# Substitutions in a minibinder against human ABHD10

The target is human mitochondrial palmitoyl-protein thioesterase ABHD10: TSLSFLNRPDLPNLAYKKLKGKSPGIIFIPGYLSYMNGTKALAIEEFCKSLGHACIRFDYSGVGSSDGNSEESTLGKWRKDVLSIIDDLADGPQILVGSSLGGWLMLHAAIARPEKVVALIGVATAADTLVTKFNQLPVELKKEVEMKGVWSMPSKYSEEGVYNVQYSFIKEAEHHCLLHSPIPVNCPIRLLHGMKDDIVPWHTSMQVADRVLSTDVDVILRKHSDHRMREKADIQLLVYTIDDLIDKLSTIVN

The starting binder has 64 residues: MRYYEELGEVEEIIEEPDDLDLEALIADYDQYDLVVRLHLIPVPDDSGERPRILLRVVADVYRE

Here is the predicted structure of the unmutated complex.
């Protein structure tokens, strides 16, 4: 697929790659400051191509090839980015596959577009996690982050050893938390998670499963998988889950 | 067909997700490269305040 841009009158343009195919389409929603050419995104596109199903990958505003400024990014703006992809690029019903923070945004998208979003797959779904982790910091560290305007979160997945998160991003994200009340999503949901995830506890997927209104929810755990879930067996589980949902949805529609 | 083979199944009723002691439930399968599927089925209780969860735990292994 080739790089394209979605022009938006009042928002930054979004870079995307769209594979044409049949419905349901699959939209991959990336994690924090992650982009559309990651291991899971490419594996999903390859799998969709083998089945003849449509697939969309994109970069959030302020990330990768998209316009915008990363220091001005907010969860709310990224939510609007996901909705723009659904509204302007997606044809027909969609399965959303959200990784980490993208799993948080996929829930918001399903709430906002219940007629377009026919199923969800989360991978290490980080619902509320950024806000929860920040609020659990000692008061002195929270004050330091506020004064500096940035939280340097330790991460073994970063080449610099940290992810820098703007304080303003954290404070805006507080308005988008979902786990404190029922989540009005009724479609089938599959929540994949590694039990060795030391970034987002796998119990977060259980909390999501508990809060959604859907009666067709599975939490699917790999005992030895980490946060990224990008080993061969993790990818096989992911594409198997996509295939299974496609089959389920075709039976229901017919 | 060749994706996953079921090793065992347990049904539990729990009050909250945090009540689940998953590691205890799957201890007998520790030698396998496990995939554990948890089917969360809300079961209304008579009080109407908090649904109980029927949790169906299926332990699988991927086989070719």
């Amino acid at each position: 697929t080739s790089l394209s841009f979605l022009n938006r009158p009042d928002l930054p343009n979004l870079a995307y790659k769209k594979l044409k195919g049949k419905s349901p389409g699959i939209i991959f929603i990336p994690g924090y400051l992650s982009y559309m050419n990651g291991t899971k995104a490419l594996a999903i596109e390859e799998f969709c191509k083998s089945l003849g199903h449509a697939c969309i990958r994109f970069d959030y505003s302020g990330v990768g090839s998209s316009d915008g400024n990363s220091e001005e990014s907010t969860l709310g703006k990224w939510r609007k980015d996901v909705l723009s992809i659904i509204d302007d690029l997606a044809d027909g019903p969609q399965i959303l596959v959200g990784s980490s923070l993208g799993g948080w945004l996929m829930l918001h998208a399903a709430i906002a577009r219940p007629e377009k979003v026919v199923a969800l797959i989360g991978v290490a779904t980080a619902a509320d996690t950024l806000v929860t982790k920040f609020n659990q910091l000692p008061v002195e560290l929270k004050k330091e982050v506020e004064m500096k305007g940035v939280w340097s979160m330790p991460s073994k997945y970063s080449e610099e050893g940290v992810y820098n998160v703007q304080y303003s991003f954290i404070k805006e994200a507080e308005h988008h938390c979902l786990l404190h009340s029922p989540i009005p999503v009724n479609c089938p949901i599959r929540l994949l998670h590694g039990m060795k995830d030391d970034i987002v506890p796998w119990h977060t997927s259980m909390q999501v499963a508990d809060r959604v209104l859907s009666t067709d929810v599975d939490v699917i755990l790999r005992k030895h998988s980490d946060h990224r879930m990008r080993e061969k067996a993790d990818i096989q589980l992911l594409v198997y889950t996509i295939d299974d949902l496609i089959d389920k949805l075709s039976t229901i529609v017919n | 067909m060749r994706y996953y083979e079921e090793l065992g199944e347990v049904e539990e009723i729990i009050e909250e997700p945090d009540d689940l002691d998953l590691e205890a439930l799957i201890a007998d399968y520790d030698q396998y490269d496990l995939v554990v599927r948890l089917h969360l089925i809300p079961v209304p209780d008579d009080s109407g305040e908090r649904p109980r969860i029927l949790l169906r735990v299926v332990a699988d292994v991927y086989r070719e």

The site centers on a target strand running from Val217 to Arg222, followed by Lys223 and His224. Beside it lie Met195, a helix bearing Trp202, Met206 and Asp210, and another bearing Leu237, Tyr240 and Asp243. The binder pairs its second strand with the target strand through backbone hydrogen bonds.

All complexes here are models, so structures and binding outcomes alike are computed, not measured. Each variant is made from, and compared with, the best design so far, called the parent.

## 1. Leu38Val + Leu40Phe

Both leucines sit on the binder's pairing strand, Leu38 against target Val219 and Leu221, and Leu40 against target Ala209. The result is a predicted gain, and this variant becomes the parent.

Both positions keep their backbone hydrogen bonds. Val38 now meets target Met206, while Phe40 spreads across Met206, Ala209, Asp210 and Val219. Valine suits a strand and the ring plausibly covers more nonpolar surface, but their contributions cannot be separated.

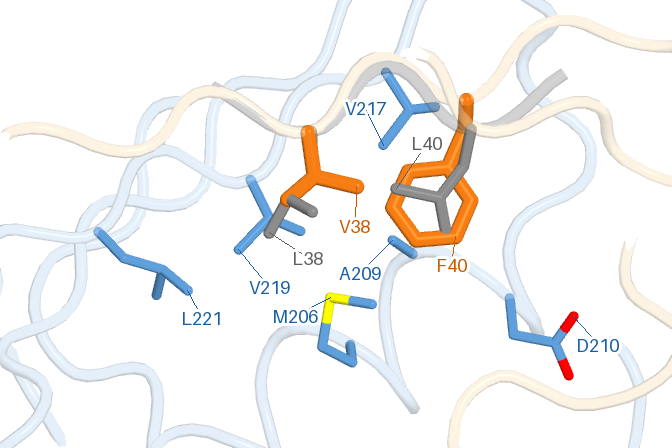
Leu38Val + Leu40Phe near target Met206, Ala209, Asp210 and Val219, with old side chains gray, new ones orange and target residues blue. These views use one predicted model apiece and draw its polar contacts as dashes; only those that persist from model to model count as bonds in the text.

## 2. Tyr4Met + Val38Trp + His39Tyr + Arg50Lys

Binder Tyr4 rests on target Leu237 and Tyr240, and Val38 on Met206. His39 hydrogen bonds to target Asp218, and Arg50 forms a salt bridge with Asp210. Computed binding goes down sharply.

The variant finds no reliable binding position. Tryptophan may be too large for the space valine occupies, though any of the four changes could contribute.

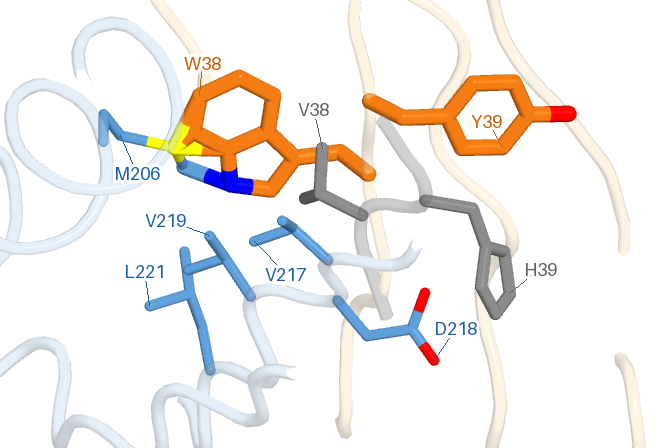
Val38Trp and His39Tyr beside target Met206, Asp218 and Val219.

## 3. Asp33Thr + Arg37Gln + Phe40Arg + Tyr62Gln

Binder Asp33 pairs with the charge of target Arg222, Arg37 lies on Ile220, Phe40 covers the patch around Met206, and Tyr62 touches Gln236. This is a much poorer predicted binder.

The binder shifts. Thr33 hydrogen bonds to target Arg222 and Gln37 to Asp218, while Gln62 has no lasting contact. Arg40 reaches the target backbone at Asp210 and Val212, giving up both the ring's packing and the strand bond to Val217. That trade is a likely cost, although it is not tested alone.

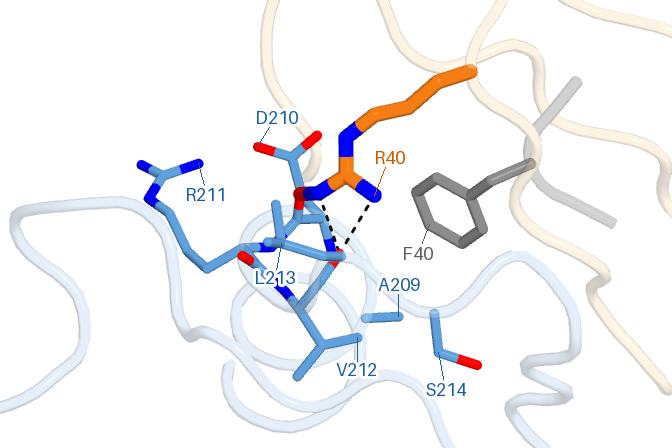
Phe40Arg near target Ala209, Asp210 and Val212, with the old binder laid onto the new pose.

## 4. Pro17Phe + Glu23Ala + Leu34Arg + Val36Ile

Binder Pro17 sits on target Met206 and Asp210, and Glu23 grazes Met195 and Trp202. Leu34 and Val36 pair with the backbone of target Lys223 and Leu221, and Leu34 also packs against that lysine. The combination is predicted to destabilize the complex strongly.

Phe17 and Ile36 keep their predecessors' contacts, and Ala23 loses touch. Arg34 retains its backbone bond but not the packing. A positive charge beside target Lys223 may be unfavorable, but the cause remains uncertain.

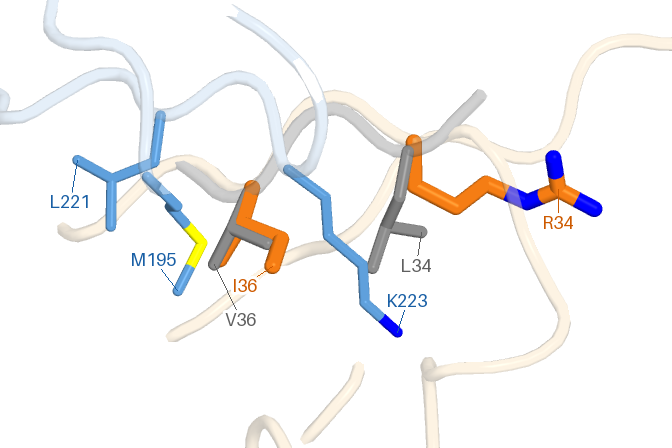
Val36Ile and Leu34Arg with target Met195, Leu221 and Lys223.

## 5. Glu16Leu + Leu22Glu + Asp30Phe + Leu55Met

Binder Glu16 lies near the like charge of target Asp210. Leu22 packs against target Met195 and Trp202, Asp30 contacts Lys223 and His224, and Leu55 brushes Met206. Together the substitutions give a large predicted loss.

No dependable pose emerges. Putting a carboxylate against methionine and tryptophan is a plausible culprit, perhaps outweighing any relief of repulsion at position 16.

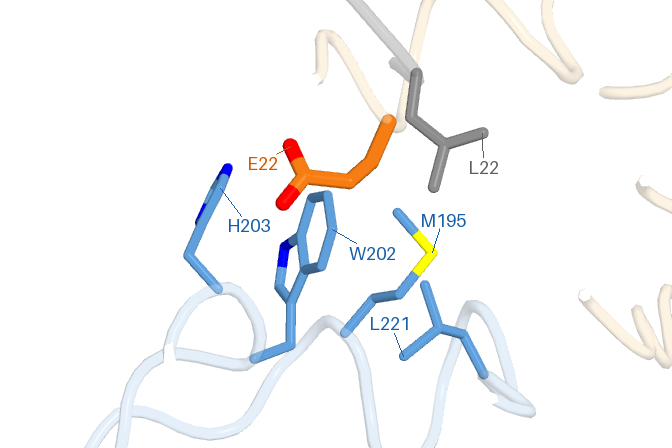
Leu22Glu near target Met195 and Trp202, with the variant laid onto the parent's pose.

## 6. Val36Asp

Binder Val36 sits within the pairing strand, its backbone hydrogen bonded to target Leu221. Computed binding drops steeply.

This single change leaves the model without a convincing complex. Aspartate is a poor strand former and is costly to shield from water, so it probably undermines the pairing or the binder's own fold. A residue that binds through its backbone can still need a particular kind of side chain.

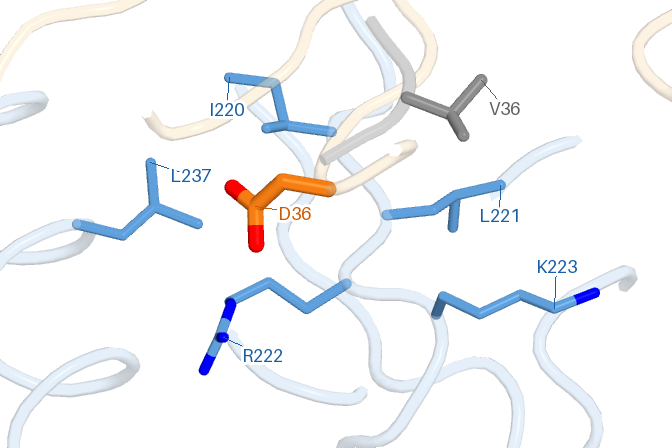
Val36Asp near target Ile220, Leu221 and Arg222, with the variant laid onto the parent's pose.

## 7. Val35Leu + Leu55His

Binder Val35 packs against target Arg222, while Leu55, on the third strand, only skims Met206. The variant is a poorer predicted binder.

Leu35 adds contacts with target Ile220 and Leu237, and His55 hydrogen bonds to Asp210. However, the binder moves and Phe40 loses its backbone bond to target Val217. The new contacts may come at the expense of strand pairing.

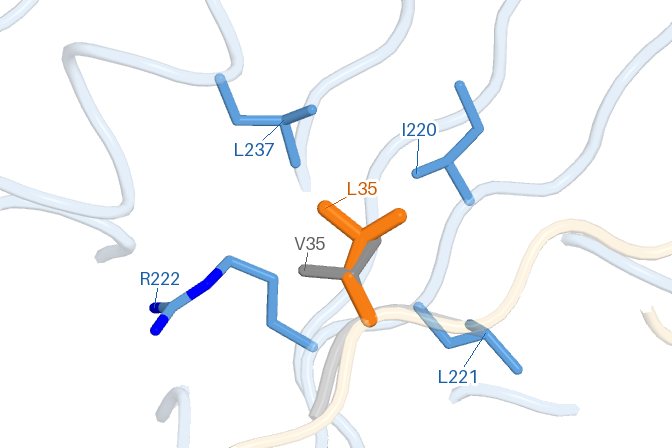
Val35Leu among target Ile220, Arg222 and Leu237.

## 8. Gln31Asp

Binder Gln31 is in the loop before the pairing strand and has no consistent target contact. Computed binding is essentially unchanged, so the parent stays.

Asp31 is equally detached, which probably explains why the added charge matters little.

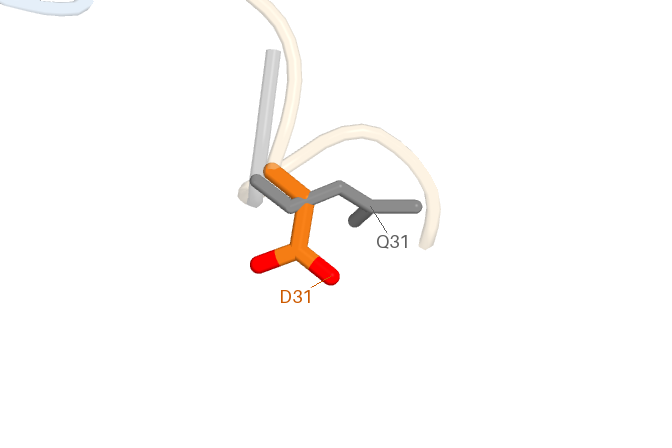
Gln31Asp, with no target residue close enough to draw.

## 9. Tyr32Pro

In the same loop, binder Tyr32 has a hydrogen bond involving backbone with target His224. The substitution is predicted to stabilize the complex, and this variant takes over as parent.

Pro32 hardly touches the histidine, but the pose changes. Binder Arg2 gains salt bridges to target Asp243 and Asp244, while those from Asp30 to target Lys223 and Asp33 to target Arg222 disappear. Proline may help by restricting the loop's shape. The Arg2 bridges are an incomplete explanation, since that arginine also reaches target aspartates in variants 3 and 7.

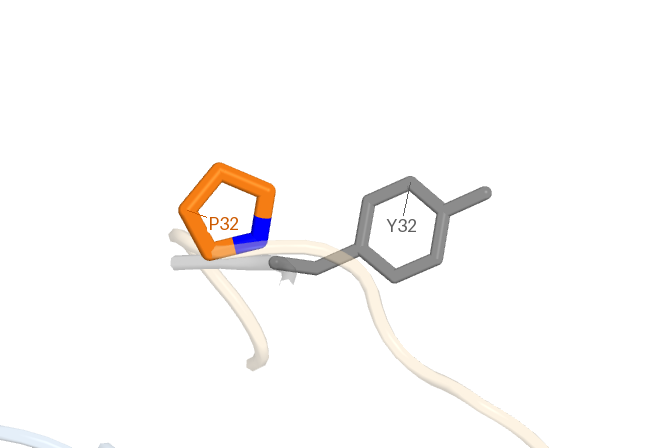
Tyr32Pro, with no target residue near enough to show.

## 10. Tyr3His + Leu55Tyr

Binder Tyr3 lies against target Tyr240 and hydrogen bonds to Asp243, while Leu55 now just reaches Asp210. The pair brings a large predicted loss.

His3 keeps the packing without the hydrogen bond, and Tyr55 remains marginal. Binder Pro17 also leaves target Met206 and Gln207. Histidine's shorter reach or crowding by the new tyrosine could be responsible.

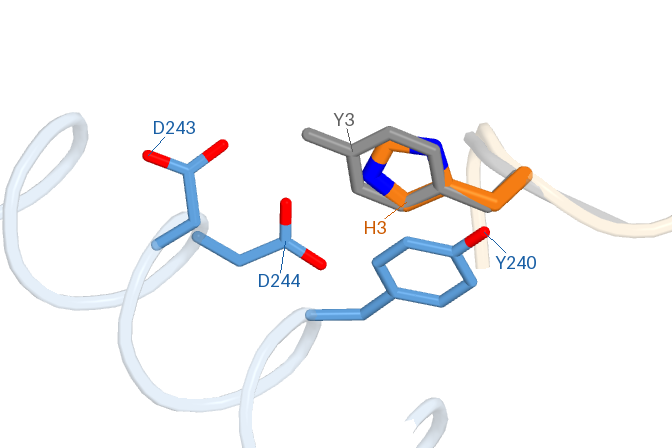
Tyr3His beside target Tyr240, Asp243 and Asp244.

## 11. His39Arg

In this parent, binder His39 makes only glancing contact with target Val217 and Asp218. The variant is about as good a predicted binder, and is not kept.

Arg39 is just as loosely engaged and forms no salt bridge with the aspartate. Placing opposite charges near each other does not guarantee that they pair.

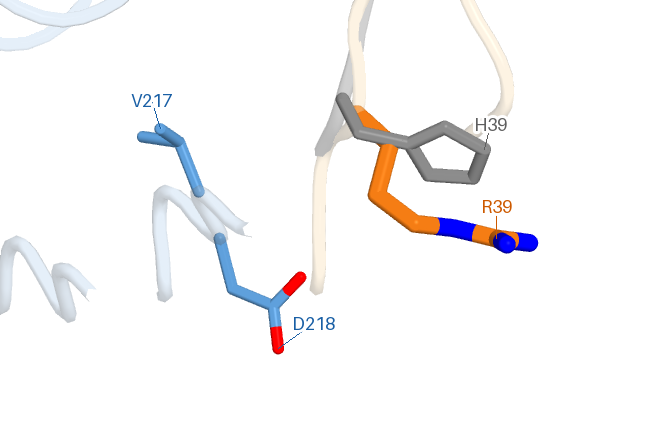
His39Arg next to target Val217 and Asp218.

## 12. Asp30Thr

Binder Asp30 has had no stable target partner since Tyr32Pro. Computed binding holds level, and the parent is retained.

Thr30 makes no steady contact either. With the salt bridge already absent, there is presumably little to lose.

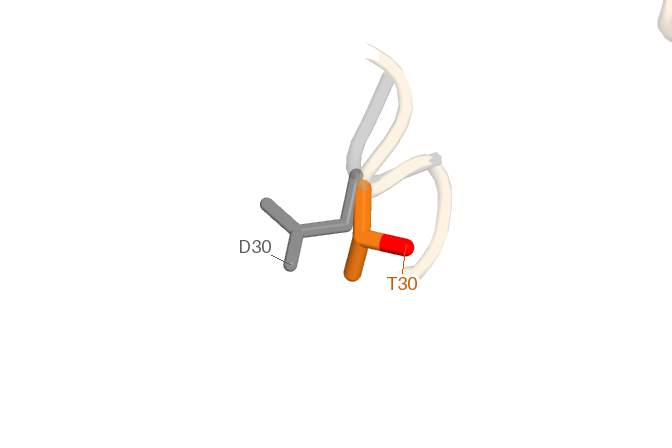
Asp30Thr, with no target residue within drawing range.

## 13. Leu22Tyr

Leu22, on the binder's helix, nestles against target Met195, Trp202 and Leu221. The change is predicted to destabilize the complex.

Tyr22 keeps target Trp202 but trades Met195 and Leu221 for His203 and Met206. Binder Leu20 also loses its contact with that tryptophan. The ring may be too bulky to sit where leucine does.

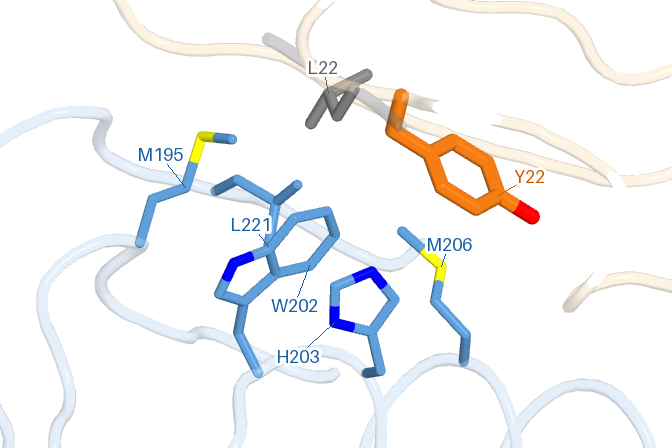
Leu22Tyr among target Met195, Trp202, His203, Met206 and Leu221.

## 14. Arg37His

Binder Arg37 extends from the pairing strand to lie against target Asp218. Computed binding goes down substantially.

His37 packs against target Ile220 instead. A long, positive side chain may complement the aspartate better than a short, mostly neutral ring, but the parent shows no salt bridge here, and the contacts do not explain the size of the drop.

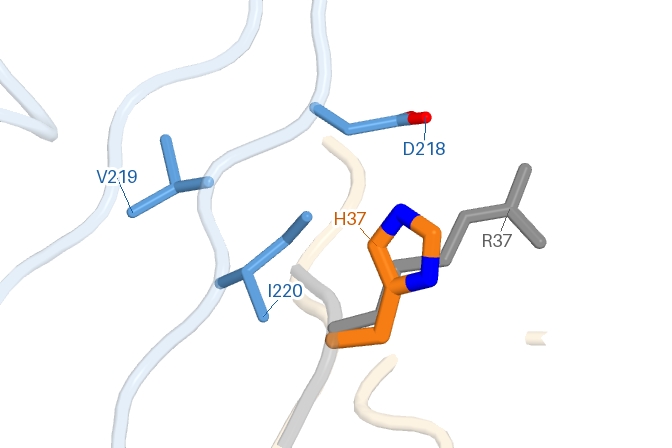
Arg37His opposite target Asp218, Val219 and Ile220.

## 15. Leu22Phe

The parent's Leu22 is again the residue replaced, at its spot against target Met195, Trp202 and Leu221. The outcome is a large predicted loss.

Phe22 keeps those partners and adds target Met206, while binder contacts with Gln207 and the Leu20 contact with Trp202 vanish. Those also vanish in variant 11, so they cannot explain much. Together with tyrosine, this suggests a poor fit for aromatic rings, though why phenylalanine fares worse is unclear.

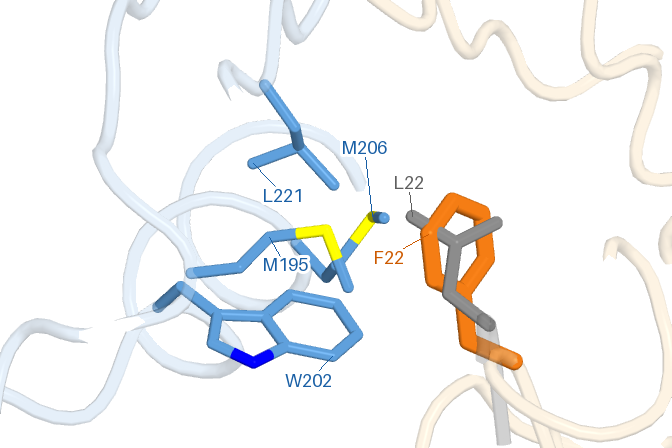
Leu22Phe with target Met195, Trp202, Met206 and Leu221.

## 16. Leu34Glu + Glu64Tyr

Binder Leu34 both packs against target Lys223 and bonds to its backbone. The terminal Glu64 lightly touches target Ala233 and Gln236. This variant is a far poorer predicted binder.

Tyr64 finds target Leu237, but Glu34 loses the packing and the backbone bond, and forms no salt bridge. Since arginine here also accompanies a steep decline, position 34 may need a nonpolar side chain, though neither change is isolated.

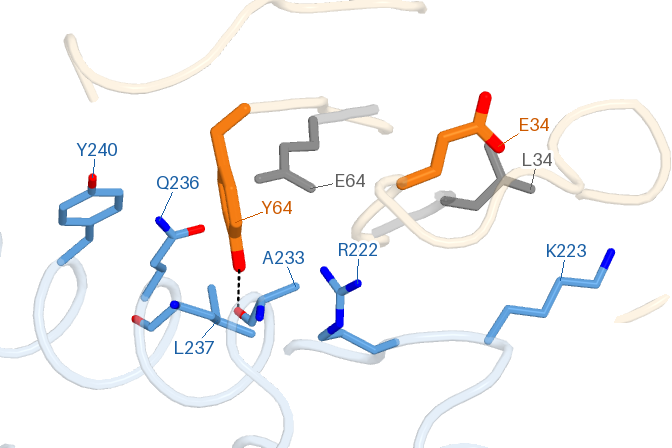
Glu64Tyr and Leu34Glu near target Arg222, Lys223, Gln236 and Leu237.

## 17. Tyr29Phe

Binder Tyr29, in the loop after the helix, is in faint contact with target Lys223. There is no clear predicted gain or loss, so the parent stands.

Phe29 makes a backbone hydrogen bond to that lysine and binder His39 engages target Asp218, while Arg2 loses its bridges to target Asp243 and Asp244. These changes may offset one another, and the hydroxyl appears dispensable.

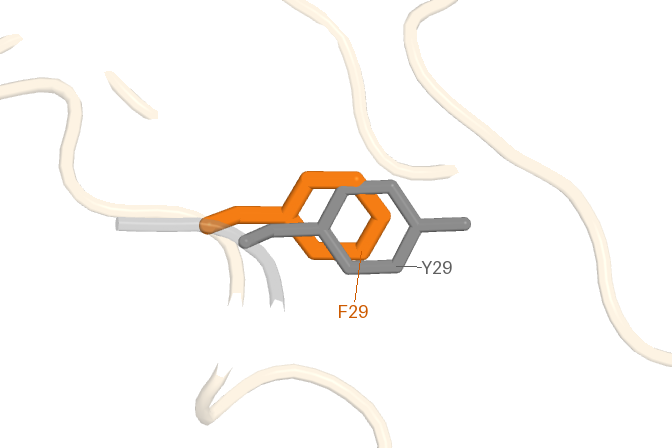
Tyr29Phe, with no target residue close enough to appear.

## 18. Leu20Val + Leu22Ile + Tyr29Leu + Asp33Gly

Binder Leu20 contacts target Trp202, His203 and Met206, and Leu22 contacts Met195, Trp202 and Leu221. Tyr29 and Asp33 only graze target Lys223 and Arg222, respectively. Computed binding goes up, and all four substitutions are kept.

Val20 and Gly33 have no persistent contacts. Ile22 packs against target Trp202 and Met206, and Leu29 makes a backbone hydrogen bond to Lys223. Binder Glu23 now meets target Trp202, and Ile26 meets Met195 and Lys223. The helix and loop seem to settle more favorably, but no single substitution can take the credit.

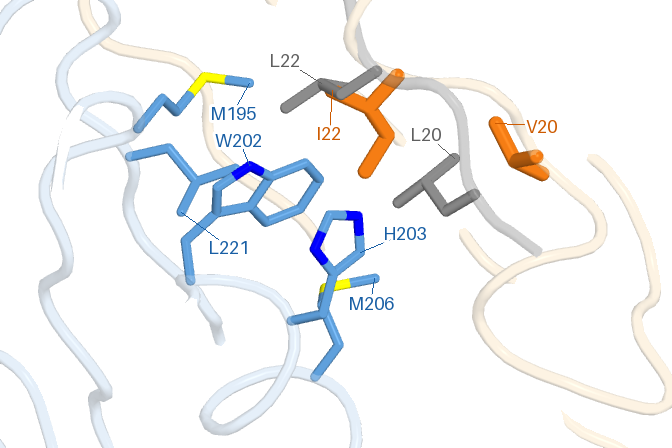
Leu22Ile and Leu20Val near target Met195, Trp202, His203 and Met206.

## The final design

Variant 18 is the best overall, carrying forward the substitutions of variants 1 and 9. It is a far better predicted binder than the start, with a confidently modeled interface.

Its sequence is: MRYYEELGEVEEIIEEPDDVDIEALIADLDQPGLVVRVHFIPVPDDSGERPRILLRVVADVYRE

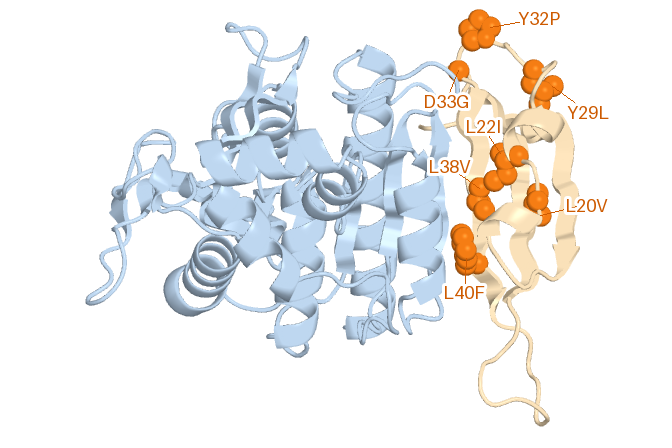
The final complex, with the target pale blue, the binder pale orange and side chains that differ from the start as orange spheres.

## What the predictions favor

The predictions favor an intact strand pairing, with binder positions 36, 38 and 40 bonded to target Leu221, Val219 and Val217. The preferred side chains are leucine at 34, valine at 36 and 38, arginine at 37, and phenylalanine at 40 over the Met206 and Ala209 patch. Avoid aspartate at 36 and histidine at 37. Charges at 34 or 40 and tryptophan at 38 are suspect, though tested only in combinations.

Around target Met195, Trp202 and Met206, the models favor aliphatic packing from binder Ile22 and Ile26, supported by Pro17. Position 22 suits leucine or isoleucine, with aromatic rings, and probably charge, best avoided.

In the loop facing target Lys223, proline at 32 is favored, while the changes tried singly at 29, 30 and 31 make little difference. Binder Arg2 completes the final interface against target Tyr240, Asp243 and Asp244, although its contribution is not tested directly. Extra contacts alone are a poor guide to predicted binding here, especially when they come with a loss of strand pairing.